# Minibinder design against a glyoxalase-domain protein

This site asks a binder to cover hydrophobic side chains while accommodating the histidines, acidic residues and loop backbone around them. It belongs to a glyoxalase/fosfomycin resistance/dioxygenase domain-containing protein from Actinomycetes. All structures and binding effects described here are computed, not measured.

Target sequence: MTVQLRAYLNFPGTTREALETYRDIFGGELILSTFGEFHAVPEGHEAAGKIMHAELTTEHFVLNAADAIPDMHPVTIGDNVNLALMGTGEEDLAALTAIFDRLAEGGEVEMPLQKQIWGDVYGAVVDRFAMHWMINVGGVGGDRGDAAGEEQAAPVADPTR

Starting 74-residue minibinder: MSKREELFEELRKHAERNRDKDPDKLALAGEIYVKYVAREKYPDVPKSELQEVLLIVNREFQELLREWKEAARQ

Folding the sequences together gives this model.
Amino acid sequence: MTVQLRAYLNFPGTTREALETYRDIFGGELILSTFGEFHAVPEGHEAAGKIMHAELTTEHFVLNAADAIPDMHPVTIGDNVNLALMGTGEEDLAALTAIFDRLAEGGEVEMPLQKQIWGDVYGAVVDRFAMHWMINVGGVGGDRGDAAGEEQAAPVADPTR
Amino acid sequence: MSKREELFEELRKHAERNRDKDPDKLALAGEIYVKYVAREKYPDVPKSELQEVLLIVNREFQELLREWKEAARQ
């Protein structure tokens, strides 16, 4: 059996910029195909230069994406799905902290990336393309005093359970 | 010729035109293309009826693409 689960992202015309940004953040190979090169839309259609199919292959995952075509299948931005990056240990913590900060540029931090009462480092951000991300790093050392004096009143939902 | 048969023939022609391109994208490109053809050919048919026809056409198209892949492997 060769079944795979993949995140297939739909953007309102911003797929090229989004996936180029993700390639800069995560590394990897990005392949883009336009609607026009496959003659998928009528000649001269405004979507001809938009992305029919994108694939970003990183060391750790594959993302697919496409642009919605407003007059055929517009996209509605929702908030009930998140992409989660899961790591362990100090090396992953350092890498995922840098990634979190990059995803937050021009976006909205929903939960600062910081140690939680259950022991993991966790954060959540909506990036400038409206993608919802969670980061969770387990297996990190104890409190090193870098929590900046912030205290958690109660744990939020534990995404690792 | 029925709507289903006419749309499938248009889809087959489109796939043949793109046969030198990445085969993994032919199904996606064809599904988009045939929606535009259906809207142009049948502007007075309700969207729900066209959607039902297109589901059948696209299923048949995926079978054609599977046959093309199998034939290419020998």
């Amino acid at each position: 059996m060769t079944v795979q689960l993949r995140a297939y992202l739909n953007f309102p015309g911003t797929t090229r910029e989004a996936l180029e940004t993700y390639r800069d953040i995560f590394g990897g190979e990005l392949i883009l195909s336009t609607f026009g090169e496959f003659h998928a839309v009528p000649e001269g259609h405004e979507a001809a230069g938009k992305i029919m199919h994108a694939e970003l292959t990183t060391e750790h995952f594959v993302l697919n994406a496409a642009d919605a075509i407003p007059d055929m299948h517009p996209v509605t931005i929702g908030d009930n799905v998140n992409l989660a990056l899961m790591g362990t240990g100090e090396e992953d913590l350092a890498a995922l902290t840098a990634i979190f900060d990059r995803l937050a540029e021009g976006g909205e931090v929903e939960m600062p990336l910081q140690k939680q009462i259950w022991g993991d480092v966790y954060g959540a951000v909506v990036d400038r393309f409206a993608m919802h991300w969670m980061i969770n790093v387990g297996g990190v050392g104890g409190d090193r005093g870098d929590a900046a004096g912030e205290e958690q009143a109660a744990p939020v939902a534990d995404p690792t359970r | 010729m029925s709507k289903r048969e006419e749309l499938f023939e248009e889809l087959r022609k489109h796939a043949e035109r793109n046969r030198d391109k990445d085969p993994d994208k032919l199904a996606l490109a064809g599904e988009i293309y045939v929606k535009y053809v259906a809207r142009e050919k049948y502007p007075d048919v309700p969207k729900s009826e066209l959607q039902e026809v297109l589901l059948i056409v696209n299923r048949e198209f995926q079978e054609l693409l599977r046959e093309w892949k199998e034939a290419a492997r020998q």

The binder meets the site with its first two helices and their connecting loop. Each step modifies the incumbent, the best design so far. Changed residues are always the binder's, and the residues they touch are the target's.

## D22N+Y36Q

Loop residue Asp22 grazes target Phe38. Tyr36, in helix 2, lies against Val41, Pro42, His45 and Met72 and hydrogen-bonds to His45 and Asp71. Predicted affinity is far lower, and no reliable pose emerges. Losing the ring may matter, though either change could be responsible.

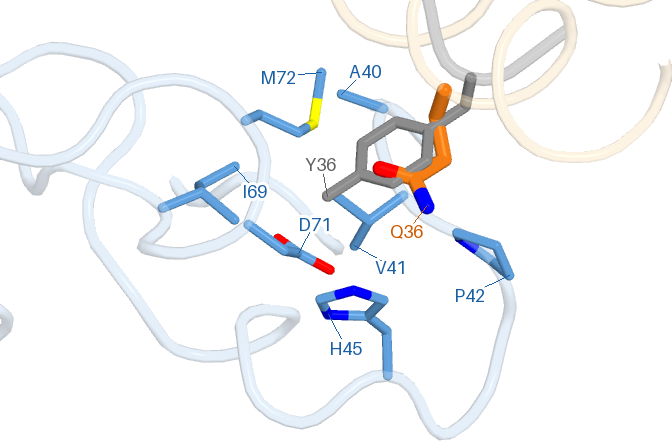
Y36Q, with the old side chain gray, the new one orange and target residues, including Val41, Pro42 and His45, blue. The close-ups each come from a single predicted structure, whose polar contacts are dashed; a bond that most other predictions lack is treated as absent in the text.

## K35R+R39A

Lys35 and Arg39 in helix 2 both touch target Met72, and Arg39 hydrogen-bonds to the Asp71 backbone. The pair is predicted to be harmless, but the incumbent stays. Arg35 still reaches Met72 while Ala39 makes no lasting contact, suggesting that the Asp71 bond is dispensable.

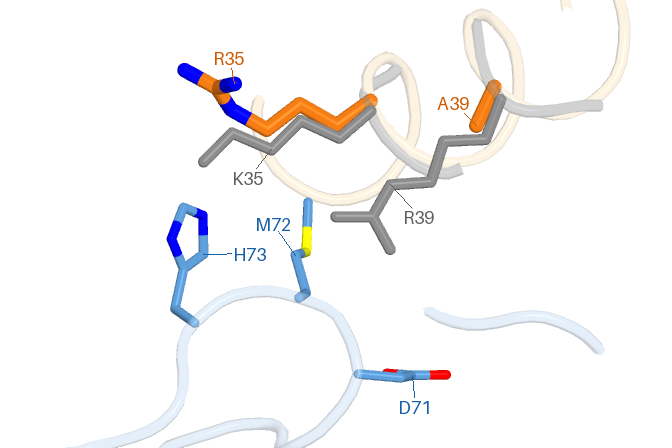
K35R+R39A beside target Asp71, Met72 and His73.

## N18Y+I32V

Asn18 in helix 1 touches target Phe38 and hydrogen-bonds to its backbone. Ile32 in helix 2 covers Phe35, Ala40 and Met52. The result is a predicted loss, with the binder's placement uncertain. Tyrosine may be too bulky to keep the bond, or valine too short to fill the patch.

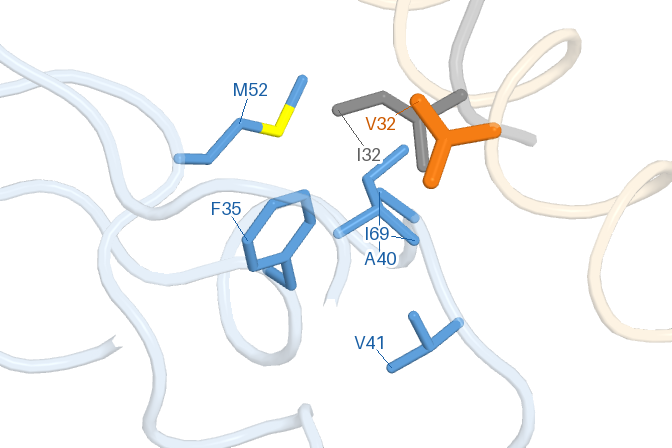
I32V among target Phe35, Ala40 and Met52.

## L28M+Y36F

Leu28 in helix 2 rests on target Met52, and Tyr36 hydrogen-bonds to His45 and Asp71. Predicted affinity is about the same, and neither change is kept.

Met28 adds His53, while Phe36 keeps the ring's contacts without the hydrogen bonds, so the hydroxyl appears optional. Binder Asn18 also shifts its bond from the target's Phe38 backbone to His39.

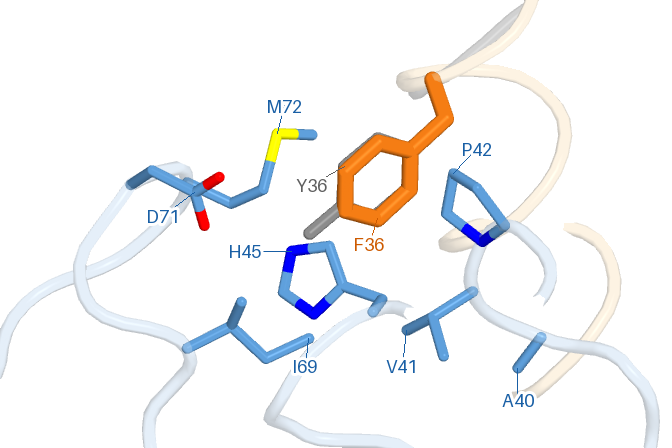
Y36F near target His45, Asp71 and Met72.

## I32V+R39E

Ile32 contacts target Phe35, Ala40 and Met52, while Arg39 reaches Asp71 and Met72. The predicted effect is negative. No dependable pose results, but a second loss involving valine hints that isoleucine's extra carbon matters. Glutamate could also be repelled by Asp71.

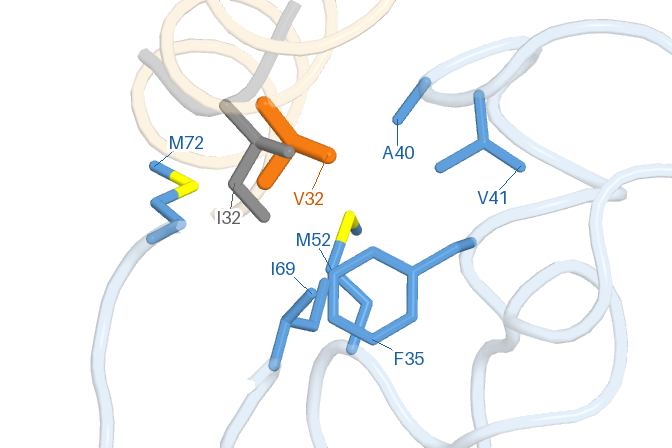
I32V with target Phe35, Ala40, Met52 and Met72.

## A29G+Y36F

Ala29 in helix 2 sits against target Phe38 and Met52, and Tyr36 against Val41, Pro42, His45 and Met72. This combination is predicted to be harmful, leaving the pose unresolved. Since Y36F is tolerated alongside L28M, suspicion falls on glycine, which removes a methyl group and tends to destabilize helices.

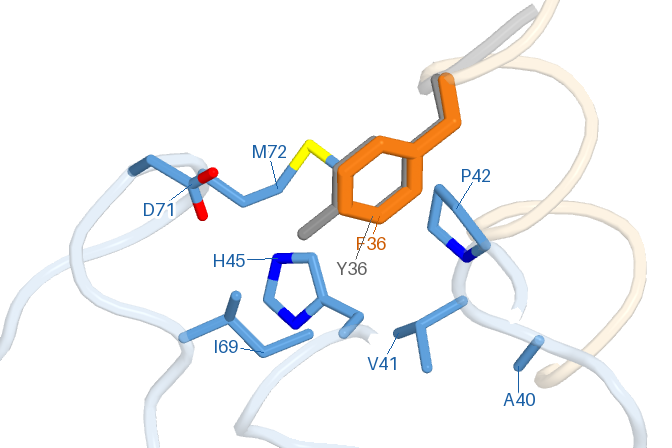
Y36F amid target Val41, Pro42, His45 and Met72.

## D22M+Y33I

Asp22 lightly brushes target Phe38. Tyr33 in helix 2 touches Ala40, and their backbones share a hydrogen bond. A large predicted loss follows, without a trustworthy pose. Beta-branched isoleucine might disturb that backbone pairing, or the binder's loop might need aspartate.

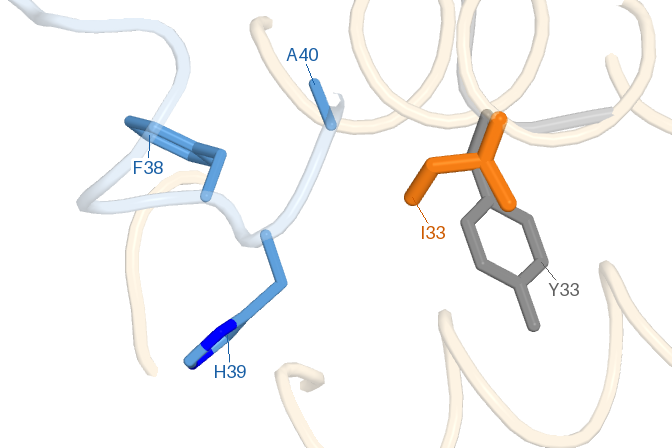
Y33I laid onto the earlier design's pose, beside target Phe38, His39 and Ala40.

## A29I+R39T

Ala29 nestles against target Phe38 and Met52, while Arg39 contacts Asp71 and Met72. Predicted affinity is much lower, and the new contacts cannot be assigned. Arg39 seems expendable from the alanine variant, so crowding by Ile29 is a plausible cause, although threonine may also weaken the helix.

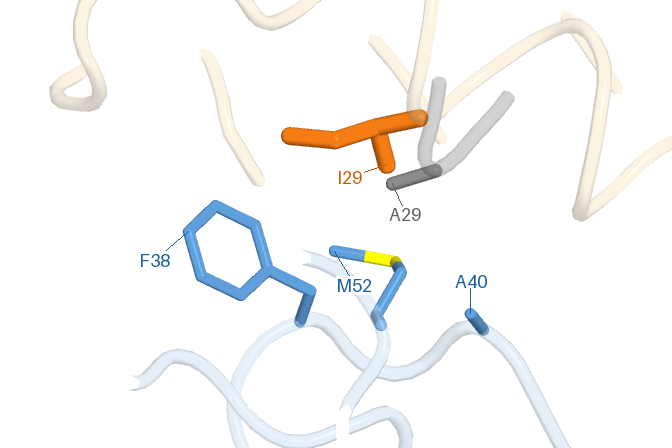
A29I facing target Phe38, Ala40 and Met52.

## N18I+Y36L

Asn18 bonds to the target's Phe38 backbone, and Tyr36 occupies the patch around Pro42 and His45. The predicted effect is negative, with no convincing pose. Isoleucine's side chain cannot hydrogen-bond, and leucine may fit the patch less well than a ring. The starting design remains the incumbent.

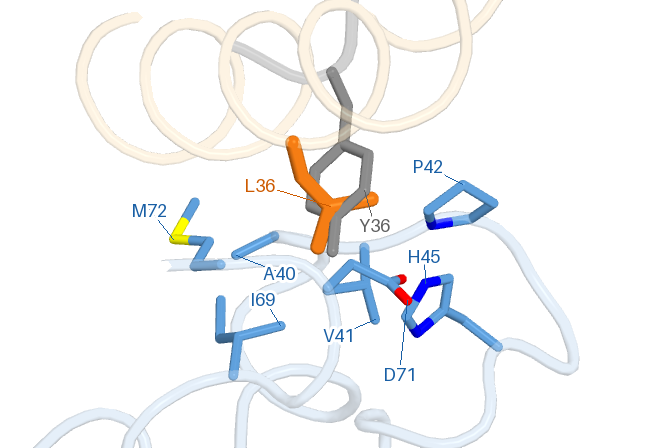
Y36L near target Val41, Pro42 and His45.

## K35E+Y36F

Lys35 touches only target Met72, while Tyr36 combines ring contacts with bonds to His45 and Asp71. The pair brings a large predicted gain and becomes the incumbent.

Glu35 keeps Met72 and also touches and hydrogen-bonds to His73. Phe36 adds Ile69 to the ring's partners. Because Y36F gives no gain in its earlier pairings, a carboxylate accepting a bond from histidine is the likelier explanation, though the changes may cooperate.

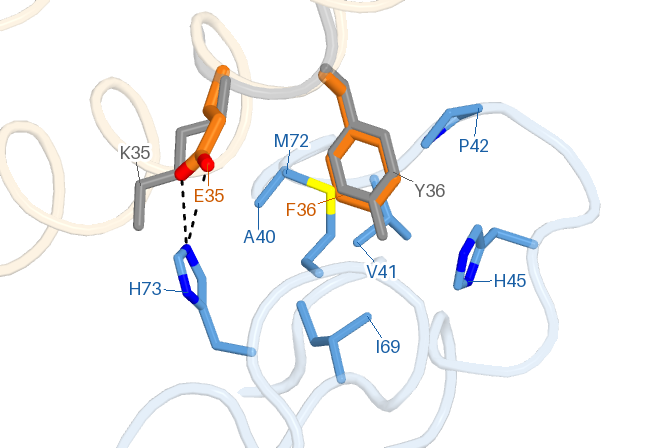
K35E+Y36F with target Pro42, Ile69, Met72 and His73.

## K25L+L26A

Early in helix 2, Lys25 lies against target Ser33, Phe38, Met52 and His53, and Leu26 touches Phe38. Together the changes are predicted to be helpful, and both are carried forward.

Leu25 contacts Phe38 and His53, while Ala26 scarcely reaches Phe38. Binder Lys21 gains a hydrogen bond to the target's Glu37 backbone, and binder Ala29 now meets target Ala40. Leucine may avoid the cost of partly burying a charge, and alanine may let the helix settle closer.

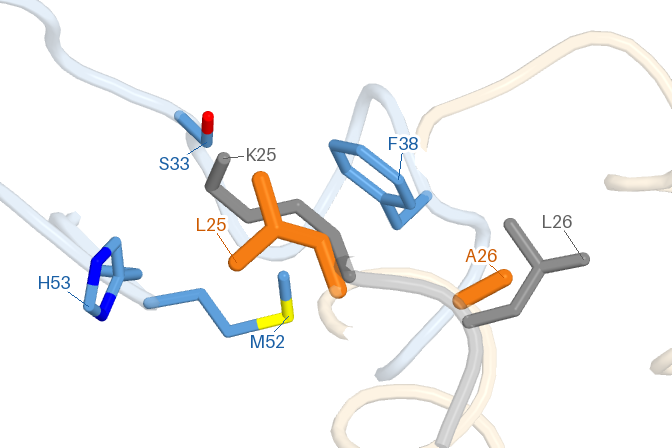
K25L+L26A beside target Ser33, Phe38, Met52 and His53.

## K21T+D22N

In the loop, Lys21 bonds to the target's Glu37 backbone and touches Phe38, which Asp22 only skims. The predicted effect is strongly negative.

Thr21 retains Phe38 but loses the bond, which may explain part of the drop. Asn22 remains peripheral. Still, every pair replacing Asp22 fares badly, hinting at a role in loop shape that its contacts do not reveal.

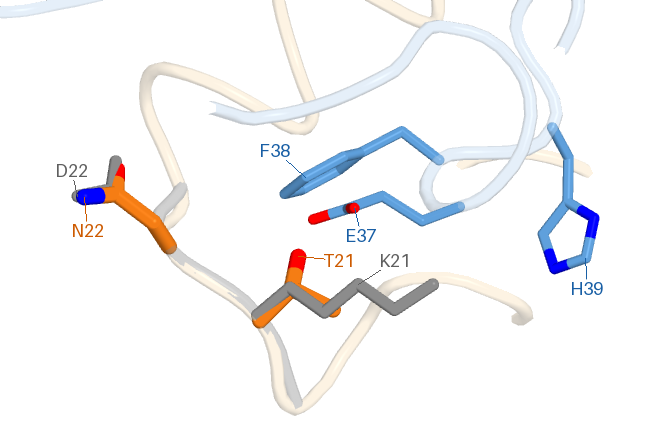
K21T+D22N next to target Glu37, Phe38 and His39.

## H14N+R17K

In helix 1, His14 hydrogen-bonds to the backbone of target Phe38 and His39, Arg17 bonds to His39, and both lean on that histidine. Predicted affinity is higher, making this the new incumbent.

Asn14 keeps only the His39 backbone bond, and Lys17 touches His39 without bonding. The contacts do not explain the gain.

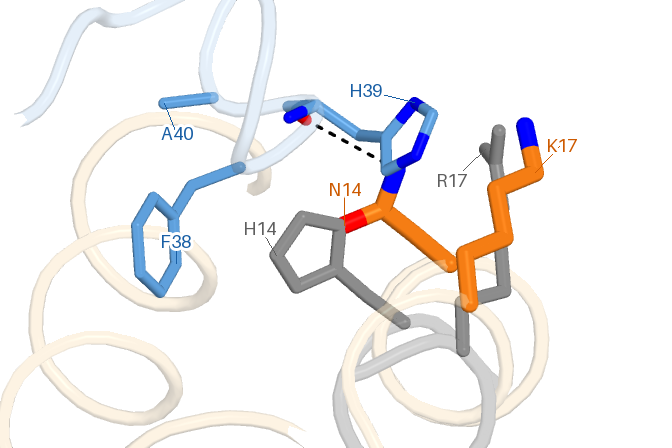
H14N+R17K alongside target Phe38, His39 and Ala40.

## L28M+F36K

Leu28 touches target Met52, while Phe36 spans Val41, Pro42, His45, Ile69 and Met72. The pair is predicted to be very harmful.

Met28 adds His53, as it does when tolerated earlier. Lys36 forms a salt bridge with Asp71 but gives up Val41 and Ile69, and binder Tyr33 loses its backbone bond to target Ala40. The bridge probably cannot repay the cost of placing a charge in this largely nonpolar patch.

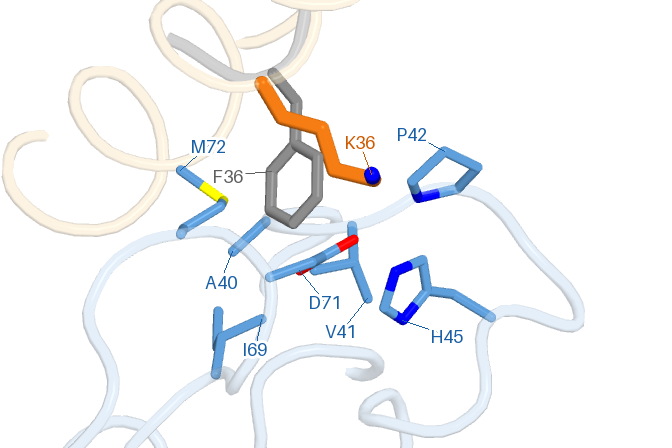
F36K among target Val41, Ile69, Asp71 and Met72.

## L25M+F36M

In the incumbent, Leu25 meets target Phe38, Met52 and His53, and Phe36 fills the patch around Val41 and Ile69. The predicted effect is neutral, so the incumbent stands. Both methionines keep their predecessors' partners, suggesting that a flexible hydrophobic chain can serve at either position.

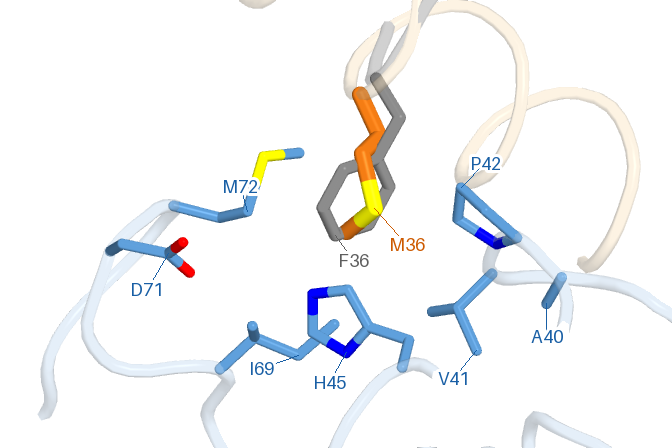
F36M with target Val41, Pro42, His45, Ile69 and Met72.

## N14T+F36L

Asn14 bonds to the target's His39 backbone, and Phe36 covers the patch that includes Pro42 and Ile69. The predicted loss is large, and no credible pose remains. Threonine may miss the bond, or branched leucine may lack the reach of phenylalanine and methionine.

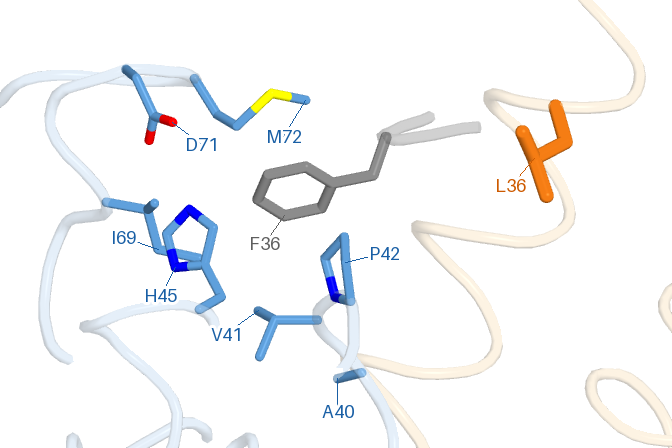
F36L laid onto the earlier design's pose, near target Val41, Ile69 and Met72.

## The resulting design

The best design carries H14N+R17K+K25L+L26A+K35E+Y36F. Its predicted affinity is far higher than the starting design's, and its interface is modelled with confidence.

Final sequence: MSKREELFEELRKNAEKNRDKDPDLAALAGEIYVEFVAREKYPDVPKSELQEVLLIVNREFQELLREWKEAARQ

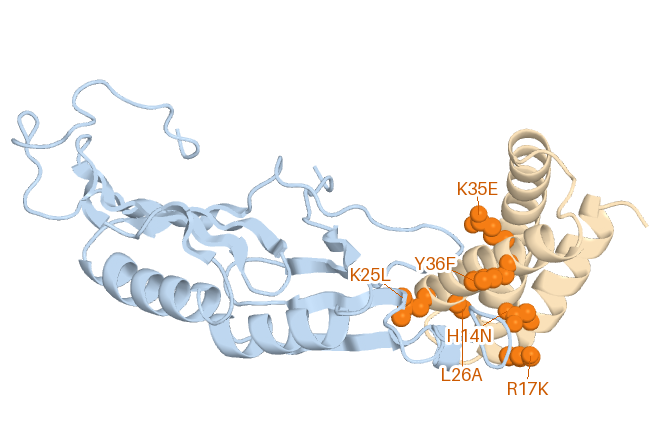
The whole final complex, with the target pale blue, the binder pale orange and side chains that differ from the start as orange spheres.

## What this target wants

The predictions favor a hydrophobic face on helix 2, flanked by hydrogen bonds. Because the changes come in pairs, individual preferences are inferred.

On the binder, position 25 suits leucine or methionine, with Leu28, a small Ala29 and Ile32 completing the cover around target Met52. Position 36 suits phenylalanine or methionine against target Val41, Pro42 and Ile69, next to a Glu35 that bonds to target His73. Binder Asn14, Asn18, Lys21 and the Tyr33 backbone hold the target's backbone from Glu37 to Ala40.

The predictions argue against glycine or isoleucine at binder position 29, valine at 32, and lysine, glutamine or leucine at 36. They also favor leaving binder Asn18, Lys21, Asp22 and Tyr33 in place.